Side-chain replacements in a minibinder modelled against a cyclophilin TM1367-like protein

The target was a cyclophilin TM1367-like domain-containing protein from Nitrososphaerota.

Target sequence: MRKAVSLEFSELHEKVIIELDDSQSPKTVRAIINNLPIKVTVNRWGDELYTDETPVKAGEENAKSVVSLLDVAYWPEGSALCFFYGLTPISKQGKILPYSPVNIIGRIMSKPTANIQEFLKSVEKTHVSNKVPVTLSQL

Starting binder sequence: NPGETRAERRRRFLFAIMDAFQELAEEGLSFEEILTEIRRRVEASGDEEYLSVYEEFSAEVRKRQ

This is the structural model for those sequences.
């Protein structure tokens, strides 16, 4: 099953389309859908965006220690969503390495209005003293 | 923070360590220099829970090396 959802960065006036895909982590994807809309904040870690704790509770489900560009994942250790726009600070040899294993739940299907690096910089600038609110919701 | 659970406090510490790691990497420190500096900051806090989170973080990221 594949389902399009929106990730809205209200303070940045950006809206990103995510395609949820249950092929790798069907229980995790179902739990995410059952909790929509999800209102959290995001942090930046290199070219990864990750959220504060979500209400979604799920264990590892075919979890990966290496991910692909534009993957969307659920991170069990942080109970968080992760959006991989590029390398993390611990990445090596061009491999995108999450902090700890993550369940792949889908892909980023649209790019922000700004180019990716400008978008990531705006997230970081907003994050300095405030949290960056996002809403994941059904289309 | 009053009302903060232990799990929430540990997650806040983890996220603080991740922020510091990124900051120091952007300054050009090596992997080992980064972990050493973060440990120094964590030990200076005097918080045993924070140190516990650092030890777990350090172990996890070393698996990637």
């Amino acid at each position: 099953m594949r389902k399009a959802v929106s990730l809205e960065f209200s303070e940045l006036h950006e809206k990103v389309i995510i395609e949820l895909d249950d092929s790798q982590s069907p229980k995790t994807v179902r739990a995410i859908i059952n909790n929509l809309p999800i209102k959290v904040t995001v942090n930046r870690w290199g070219d990864e965006l990750y959220t504060d704790e979500t209400p979604v509770k799920a264990g590892e489900e075919n979890a990966k220690s290496v991910v692909s560009l534009l993957d969307v994942a659920y991170w069990p250790e942080g109970s968080a969503l992760c959006f991989f726009y590029g390398l993390t600070p611990i990445s090596k040899q061009g491999k995108i390495l999450p902090y700890s294993p993550v369940n792949i739940i889908g892909r980023i299907m649209s790019k922000p209005t700004a180019n990716i690096q400008e978008f990531l910089k705006s997230v970081e600038k907003t994050h300095v003293s405030n949290k960056v609110p996002v809403t994941l919701s059904q289309l | 923070n009053p009302g903060e659970t232990r799990a929430e406090r540990r997650r806040r510490f983890l996220f603080a360590i991740m922020d510091a790691f990124q900051e120091l990497a952007e300054e050009g420190l090596s992997f080992e220099e980064i972990l050493t500096e973060i440990r120094r900051r964590v030990e200076a806090s005097g918080d045993e829970e924070y140190l516990s989170v650092y030890e777990e973080f350090s172990a996890e990221v070393r698996k990637r090396q």

All structures and binding effects described here were computed, and none was measured.

The first variant carried E26S in helix 1 of the binder, where Glu26 lay near the like-charged Glu124 of the target. It came out behind the starting design in the prediction, and that design remained the baseline. The complex could no longer be modelled reliably. Removing an apparent repulsion had therefore not helped, and the contacts did not explain why.

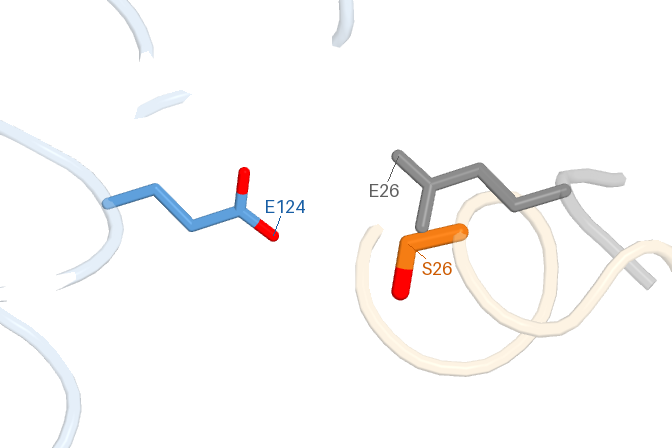
E26S is shown near target Glu124, with the old side chain in gray, the new one in orange and target residues in blue. These views use one predicted model apiece and draw its polar contacts as dashes; the discussion ignores those that don't recur across predictions.

L14Y replaced a helix 1 leucine that rested against target Trp75 and Tyr99. The modelled interface deteriorated. The binder adopted a different pose, with Tyr14 touching target Leu69 and Leu70 and hydrogen bonding to target Arg107. The aromatic ring was probably too bulky for the original site.

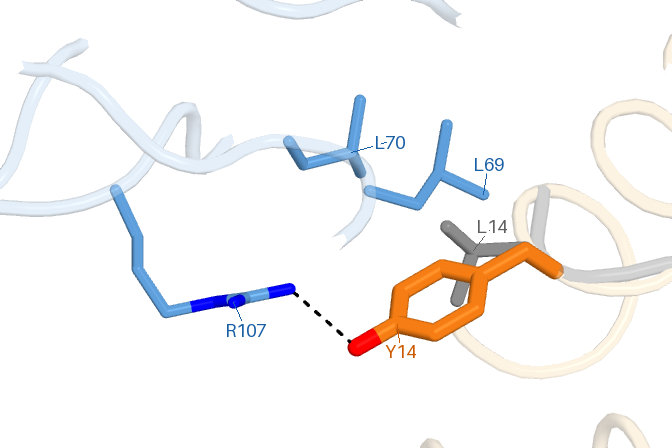
L14Y is shown with target Leu69, Leu70 and Arg107, the old binder laid onto the new pose.

E56I/R64M altered helix 3. Binder Glu56 sat near target Glu77, while binder Arg64 contacted target Ile90 and Leu97 and hydrogen bonded to the backbone of target Pro98 and Tyr99. The predicted effect was strongly negative, and no dependable binding mode emerged. Methionine cannot reproduce arginine's side-chain hydrogen bonds, a plausible cause, although the two replacements were not tested separately.

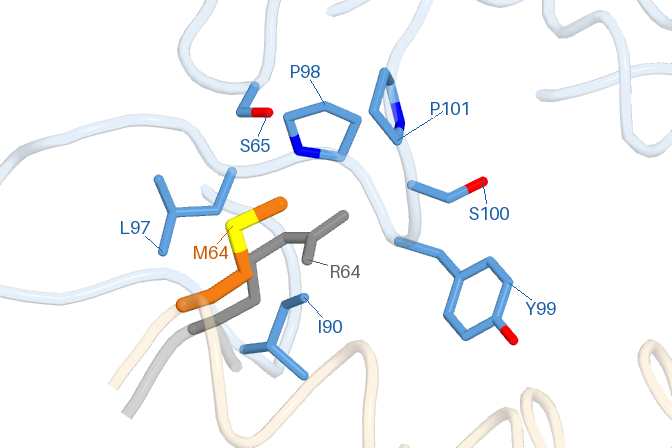
R64M is shown with target residues including Ile90, Leu97, Pro98 and Tyr99.

Q65R changed the binder's C-terminal residue, whose backbone hydrogen bonded to target Lys92. By the model, this variant was much less likely to bind. Its position on the target was uncertain, but a positive side chain beside the lysine may have been repelled.

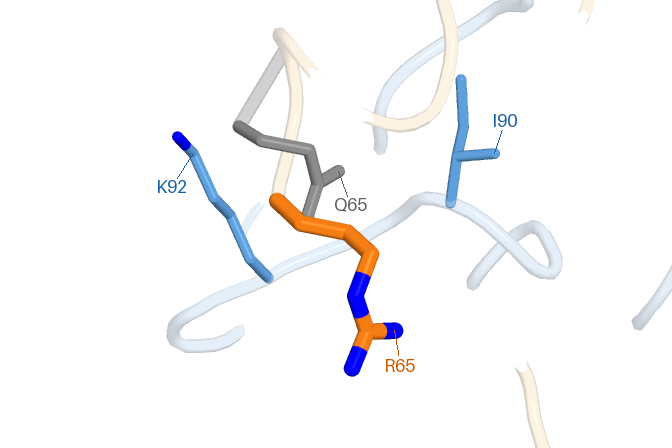
Q65R is shown with target Ile90 and Lys92.

In helix 3, E60L replaced a glutamate lying against target Tyr99 and Ser100. The variant fell behind in the prediction. Leu60 kept only the Tyr99 contact. Binder Phe57 gained contact with target Trp45, but binder Phe21 lost target Ile90, and binder Arg64 lost its hydrogen bond to the Tyr99 backbone. A hydrophobic side chain here may have unsettled the neighbouring interactions.

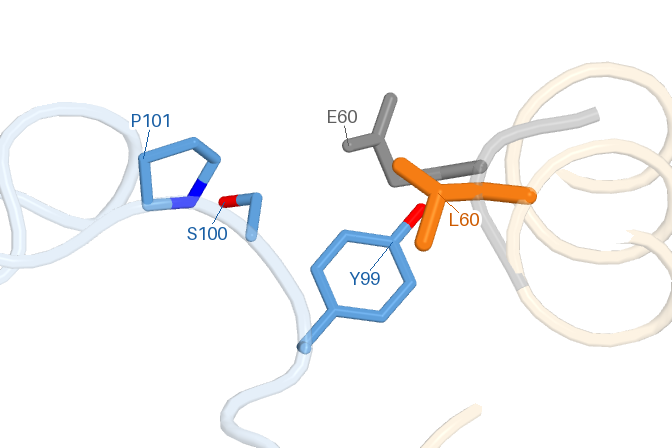
E60L is shown with target Tyr99, Ser100 and Pro101.

E56H removed only the binder glutamate that lay close to target Glu77. The predicted effect was negative. His56 nevertheless formed a hydrogen bond to Glu77, and binder Gln65 gained one to the backbone of target Ile90. These apparently favourable contacts did not account for the result.

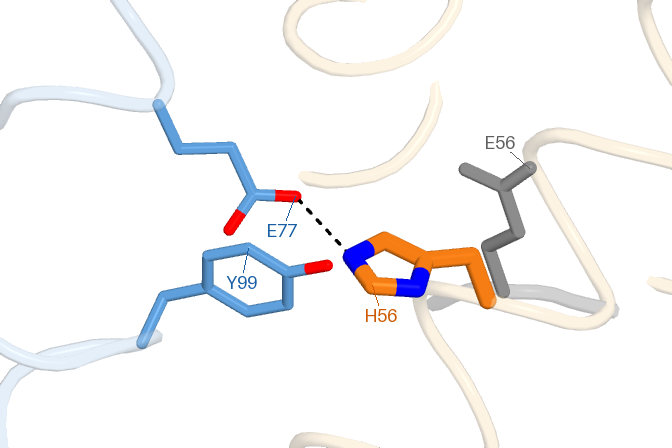
E56H is shown with target Glu77 and Tyr99.

M18Q replaced a helix 1 methionine that nestled among target Trp45, Tyr50 and Trp75 and hydrogen bonded to Trp45 through its backbone. The variant came out far behind in the prediction, with no reliable placement on the target. Glutamine is similar to methionine in length, so its polar amide was probably a poor match for the aromatic surroundings.

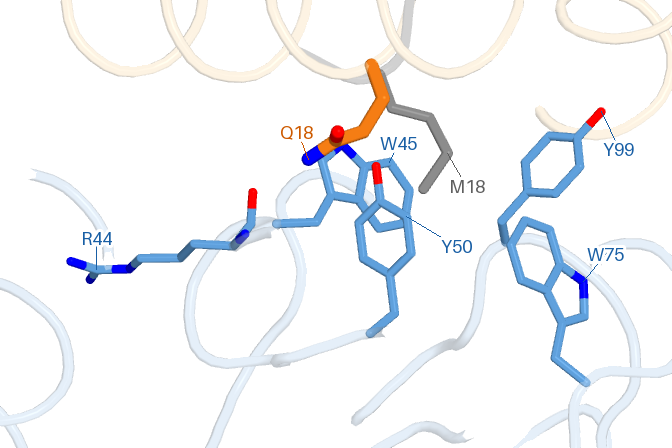
M18Q is shown with target residues including Trp45, Tyr50 and Trp75, the variant laid onto the earlier design's pose.

L14I exchanged the binder leucine beside target Trp75 and Tyr99 for its isomer. The modelled interface improved, and this variant became the baseline. Ile14 kept both contacts and also reached target Glu77. Binder Met18 gained target Tyr99 and binder Phe57 gained target Ile90, whereas binder Glu60 and Val61 lost Tyr99 and binder Arg64 lost Ile90. A change of shape without added bulk may have let the helices settle more favourably.

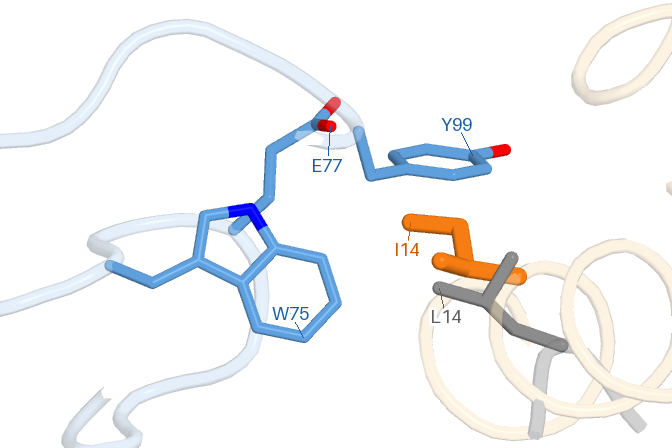
L14I is shown with target Trp75, Glu77 and Tyr99.

Q65R was then made on the Ile14 baseline, in which binder Gln65 rested against target Lys92. The predicted effect was strongly negative. Arg65 hydrogen bonded to the backbone of target Ile90 and Ser91, and the backbone of binder Arg64 bonded to target Lys95, but the new positive charge lay close to Lys92. Repulsion that outweighed these bonds would explain the results on both backgrounds.

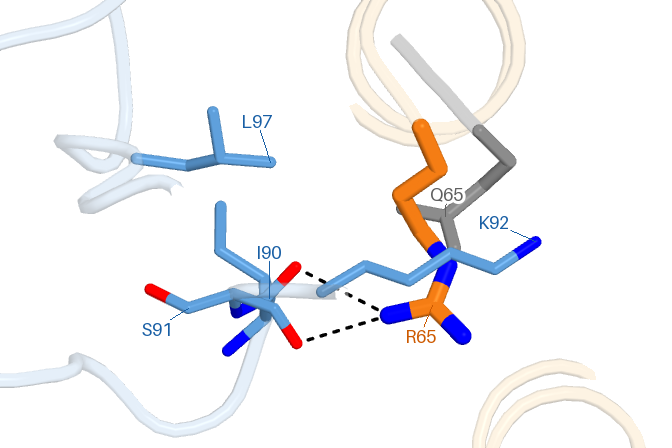
Q65R is shown with target Ile90, Ser91, Lys92 and Leu97.

M18I replaced the binder methionine, which now touched target Tyr99 as well as Trp45, Tyr50 and Trp75. The model made binding much less likely and gave no trustworthy arrangement of the complex. Hydrophobicity alone was apparently insufficient, perhaps because the shorter, branched isoleucine could not reach between the rings.

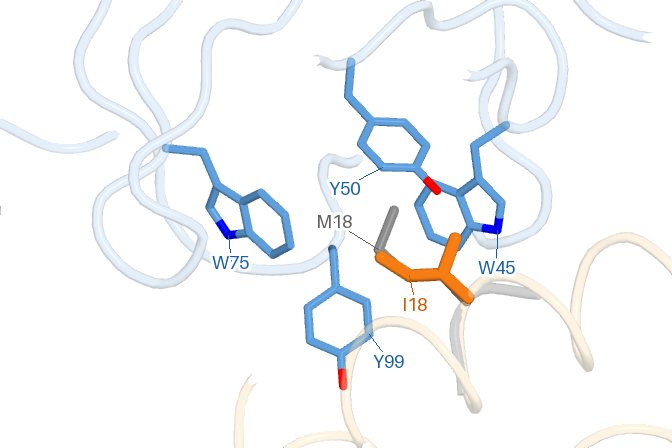
M18I is shown with target Trp45, Tyr50, Trp75 and Tyr99.

D19Q changed a helix 1 aspartate that only grazed target Tyr50. The prediction was essentially unchanged, and the baseline was kept. Gln19 made slight contact with target Asn43, Tyr50, Ser129 and Asn130. Gains elsewhere, such as binder Phe15 meeting target Asp52 and Gly78, came with losses, including those of binder Ile14 and Met18 with target Tyr99. The position seemed peripheral enough to accept either residue.

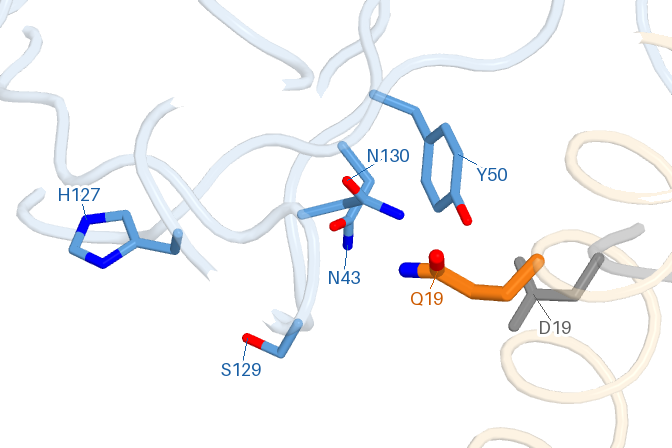
D19Q is shown with target residues including Asn43, Tyr50, Ser129 and Asn130.

Q22Y replaced a helix 1 glutamine that hydrogen bonded to the backbone of target Arg44 and Gly46 and touched target Trp45 and Pro89. This variant was less likely to bind, by the model. Tyr22 spread over all of these residues and target Lys125 and hydrogen bonded to Arg44, but the bonds to the target backbone were gone. The broader contact probably did not compensate for them.

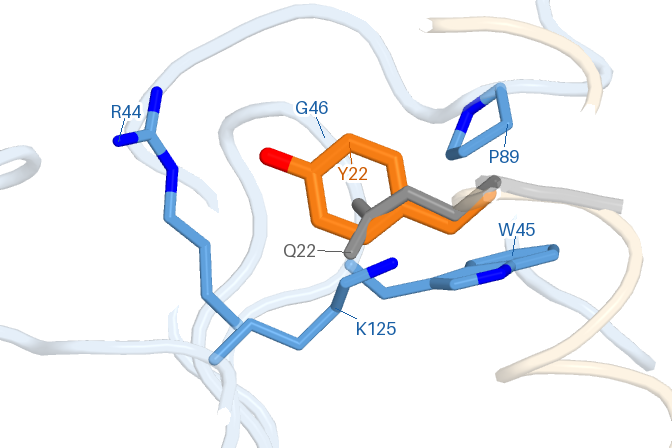
Q22Y is shown with target Arg44, Trp45, Gly46, Pro89 and Lys125.

M18Y put an aromatic ring in place of the binder methionine among target Trp45, Tyr50, Trp75 and Tyr99. The modelled interface deteriorated sharply, and the binder could not be placed with confidence. Together with the glutamine and isoleucine results, this suggested that the site needed a slender, flexible, nonpolar side chain.

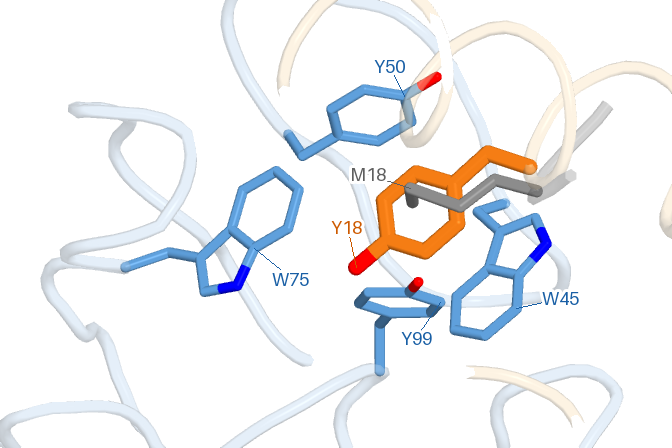
M18Y is shown with target Trp45, Tyr50, Trp75 and Tyr99.

E26M replaced binder Glu26, which had no persistent target contact in this baseline. The variant came out behind in the prediction. Met26 also stayed clear of the target, so the contacts offered no explanation. Since serine had fared poorly too, the glutamate may have mattered indirectly, for example through the binder's overall charge.

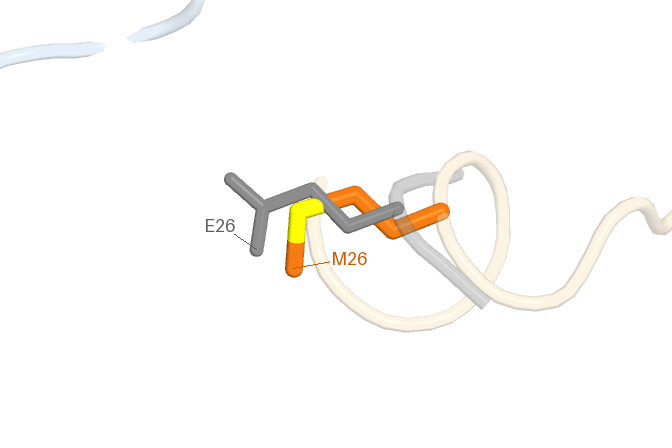
E26M is shown, with no target residue close enough to be drawn.

Q22H replaced the binder glutamine that bonded to the backbone of target Arg44 and Gly46 beside Trp45 and Pro89. The predicted effect was positive, and the variant became the baseline, carrying Ile14 and His22. His22 lay against target Arg44, Trp45 and Gly46 and retained the Gly46 backbone bond. Contact with target Tyr99 shifted from binder Ile14 and Met18 to binder Glu60 and Val61, and binder Glu56 was no longer close to target Glu77. The compact imidazole probably supplied a flat contact surface while preserving a hydrogen bond that tyrosine had lost.

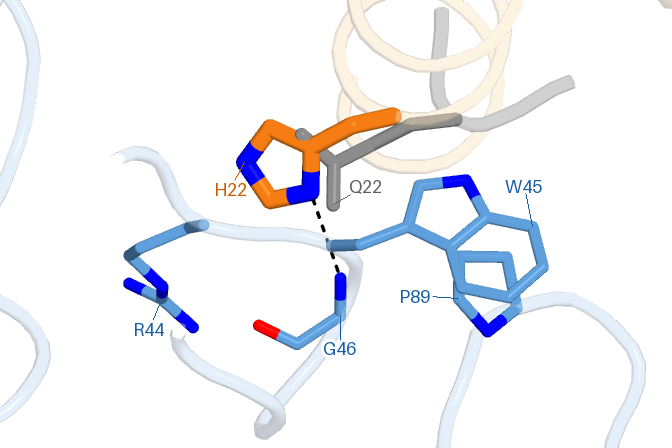
Q22H is shown with target Arg44, Trp45, Gly46 and Pro89.

H22Q/E56L removed the binder histidine from target Arg44, Trp45 and Gly46 and replaced binder Glu56, which only brushed target Tyr99. The variant fell far behind in the prediction. Gln22 kept the Gly46 backbone bond and touched target Trp45 and Pro89, while Leu56 made no lasting contact. Undoing the histidine gain probably contributed, and an exposed leucine may have added to the cost, but their shares were unresolved.

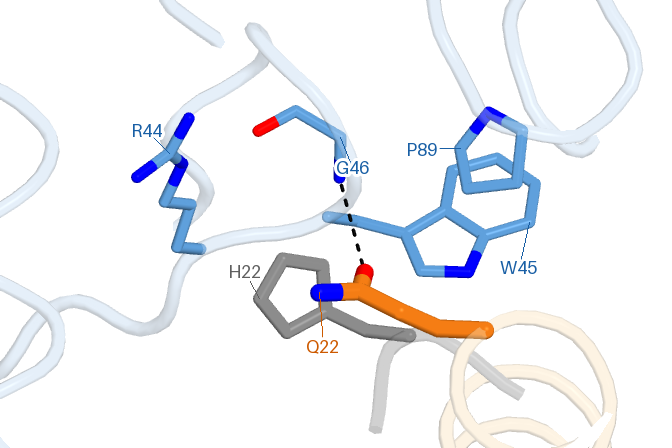
H22Q is shown with target Arg44, Trp45, Gly46 and Pro89.

E60S shortened the binder side chain that lay against target Tyr99 and Ser100. The variant was about level with the baseline in the prediction and was not carried forward. Ser60 made no persistent contact, while binder Arg11 reached target Glu77 and binder Arg64 bonded to the backbone of target Ser65. The glutamate's contacts thus appeared dispensable, suggesting that the earlier leucine result arose from what leucine introduced.

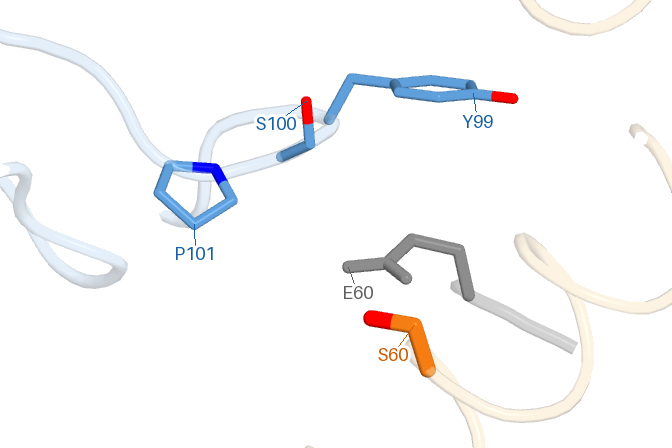
E60S is shown with target Tyr99, Ser100 and Pro101.

I14L/E60Q replaced binder Ile14, which touched target Trp75 and Glu77, and binder Glu60, which touched target Tyr99 and Ser100. The modelled interface improved, and both replacements were kept. Leu14 contacted Trp75, Glu77 and Tyr99, and Gln60 lay against Tyr99 and hydrogen bonded to its backbone. Binder Arg64 gave up its own bond to that backbone and engaged the backbone of target Ser65. The glutamine amide, a hydrogen-bond donor unlike glutamate, may have suited this site, but neither replacement could be credited alone.

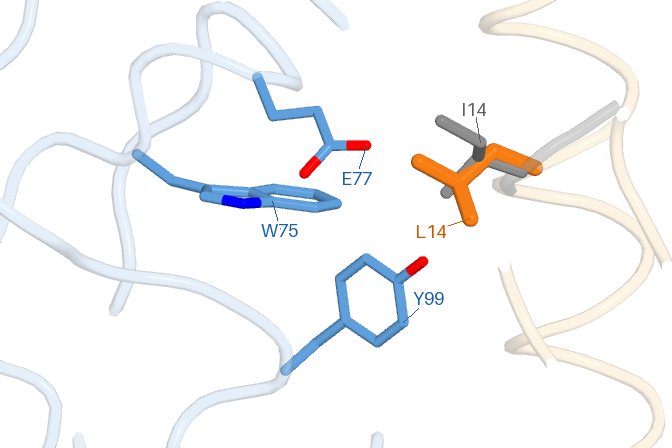
I14L is shown with target Trp75, Glu77 and Tyr99.

This variant was the best overall, coming out far ahead of the starting design in the prediction, with a confidently modelled interface. Because position 14 had returned to leucine, it differed from the start only by Q22H/E60Q.

Final binder sequence: NPGETRAERRRRFLFAIMDAFHELAEEGLSFEEILTEIRRRVEASGDEEYLSVYEEFSAQVRKRQ

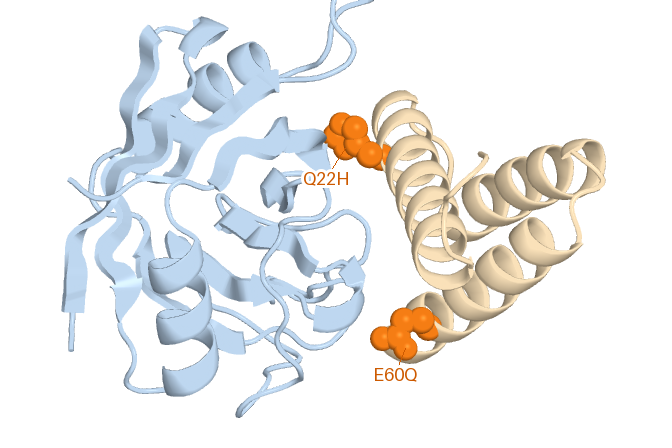
The whole final complex is shown with the target in pale blue, the binder in pale orange and the side chains that differ from the start as orange spheres.

Against this target, the predictions favoured a nonpolar helix 1 face, with binder Met18 among target Trp45, Tyr50 and Trp75 and leucine or isoleucine at binder position 14 beside Trp75. At the edges they favoured polar groups able to bond to the target backbone: binder His22 at Gly46, Gln60 at Tyr99, Arg64 at Ser65 and Pro98, and the uncharged Gln65 at Ile90. The support for Gln60 and Arg64 came from paired replacements and modelled contacts.

Other contacts in the final model were not tested by replacement. Binder Phe15 met target Tyr50 and Trp75, binder Phe21 covered target Pro89 and Ile90, binder Phe57 and Val61 lay against target Tyr99, and binder Arg11 formed a salt bridge with target Glu53. Binder Asp19 paired with target Lys125, although glutamine had been tolerated there earlier.

The predictions disfavoured polar, branched or aromatic substitutes for binder Met18, tyrosine at binder positions 14 and 22, leucine at 60, and arginine at 65 beside target Lys92. They also favoured leaving binder Glu26 and Glu56 in place, since no variant that removed either came out ahead, even where a like charge lay nearby.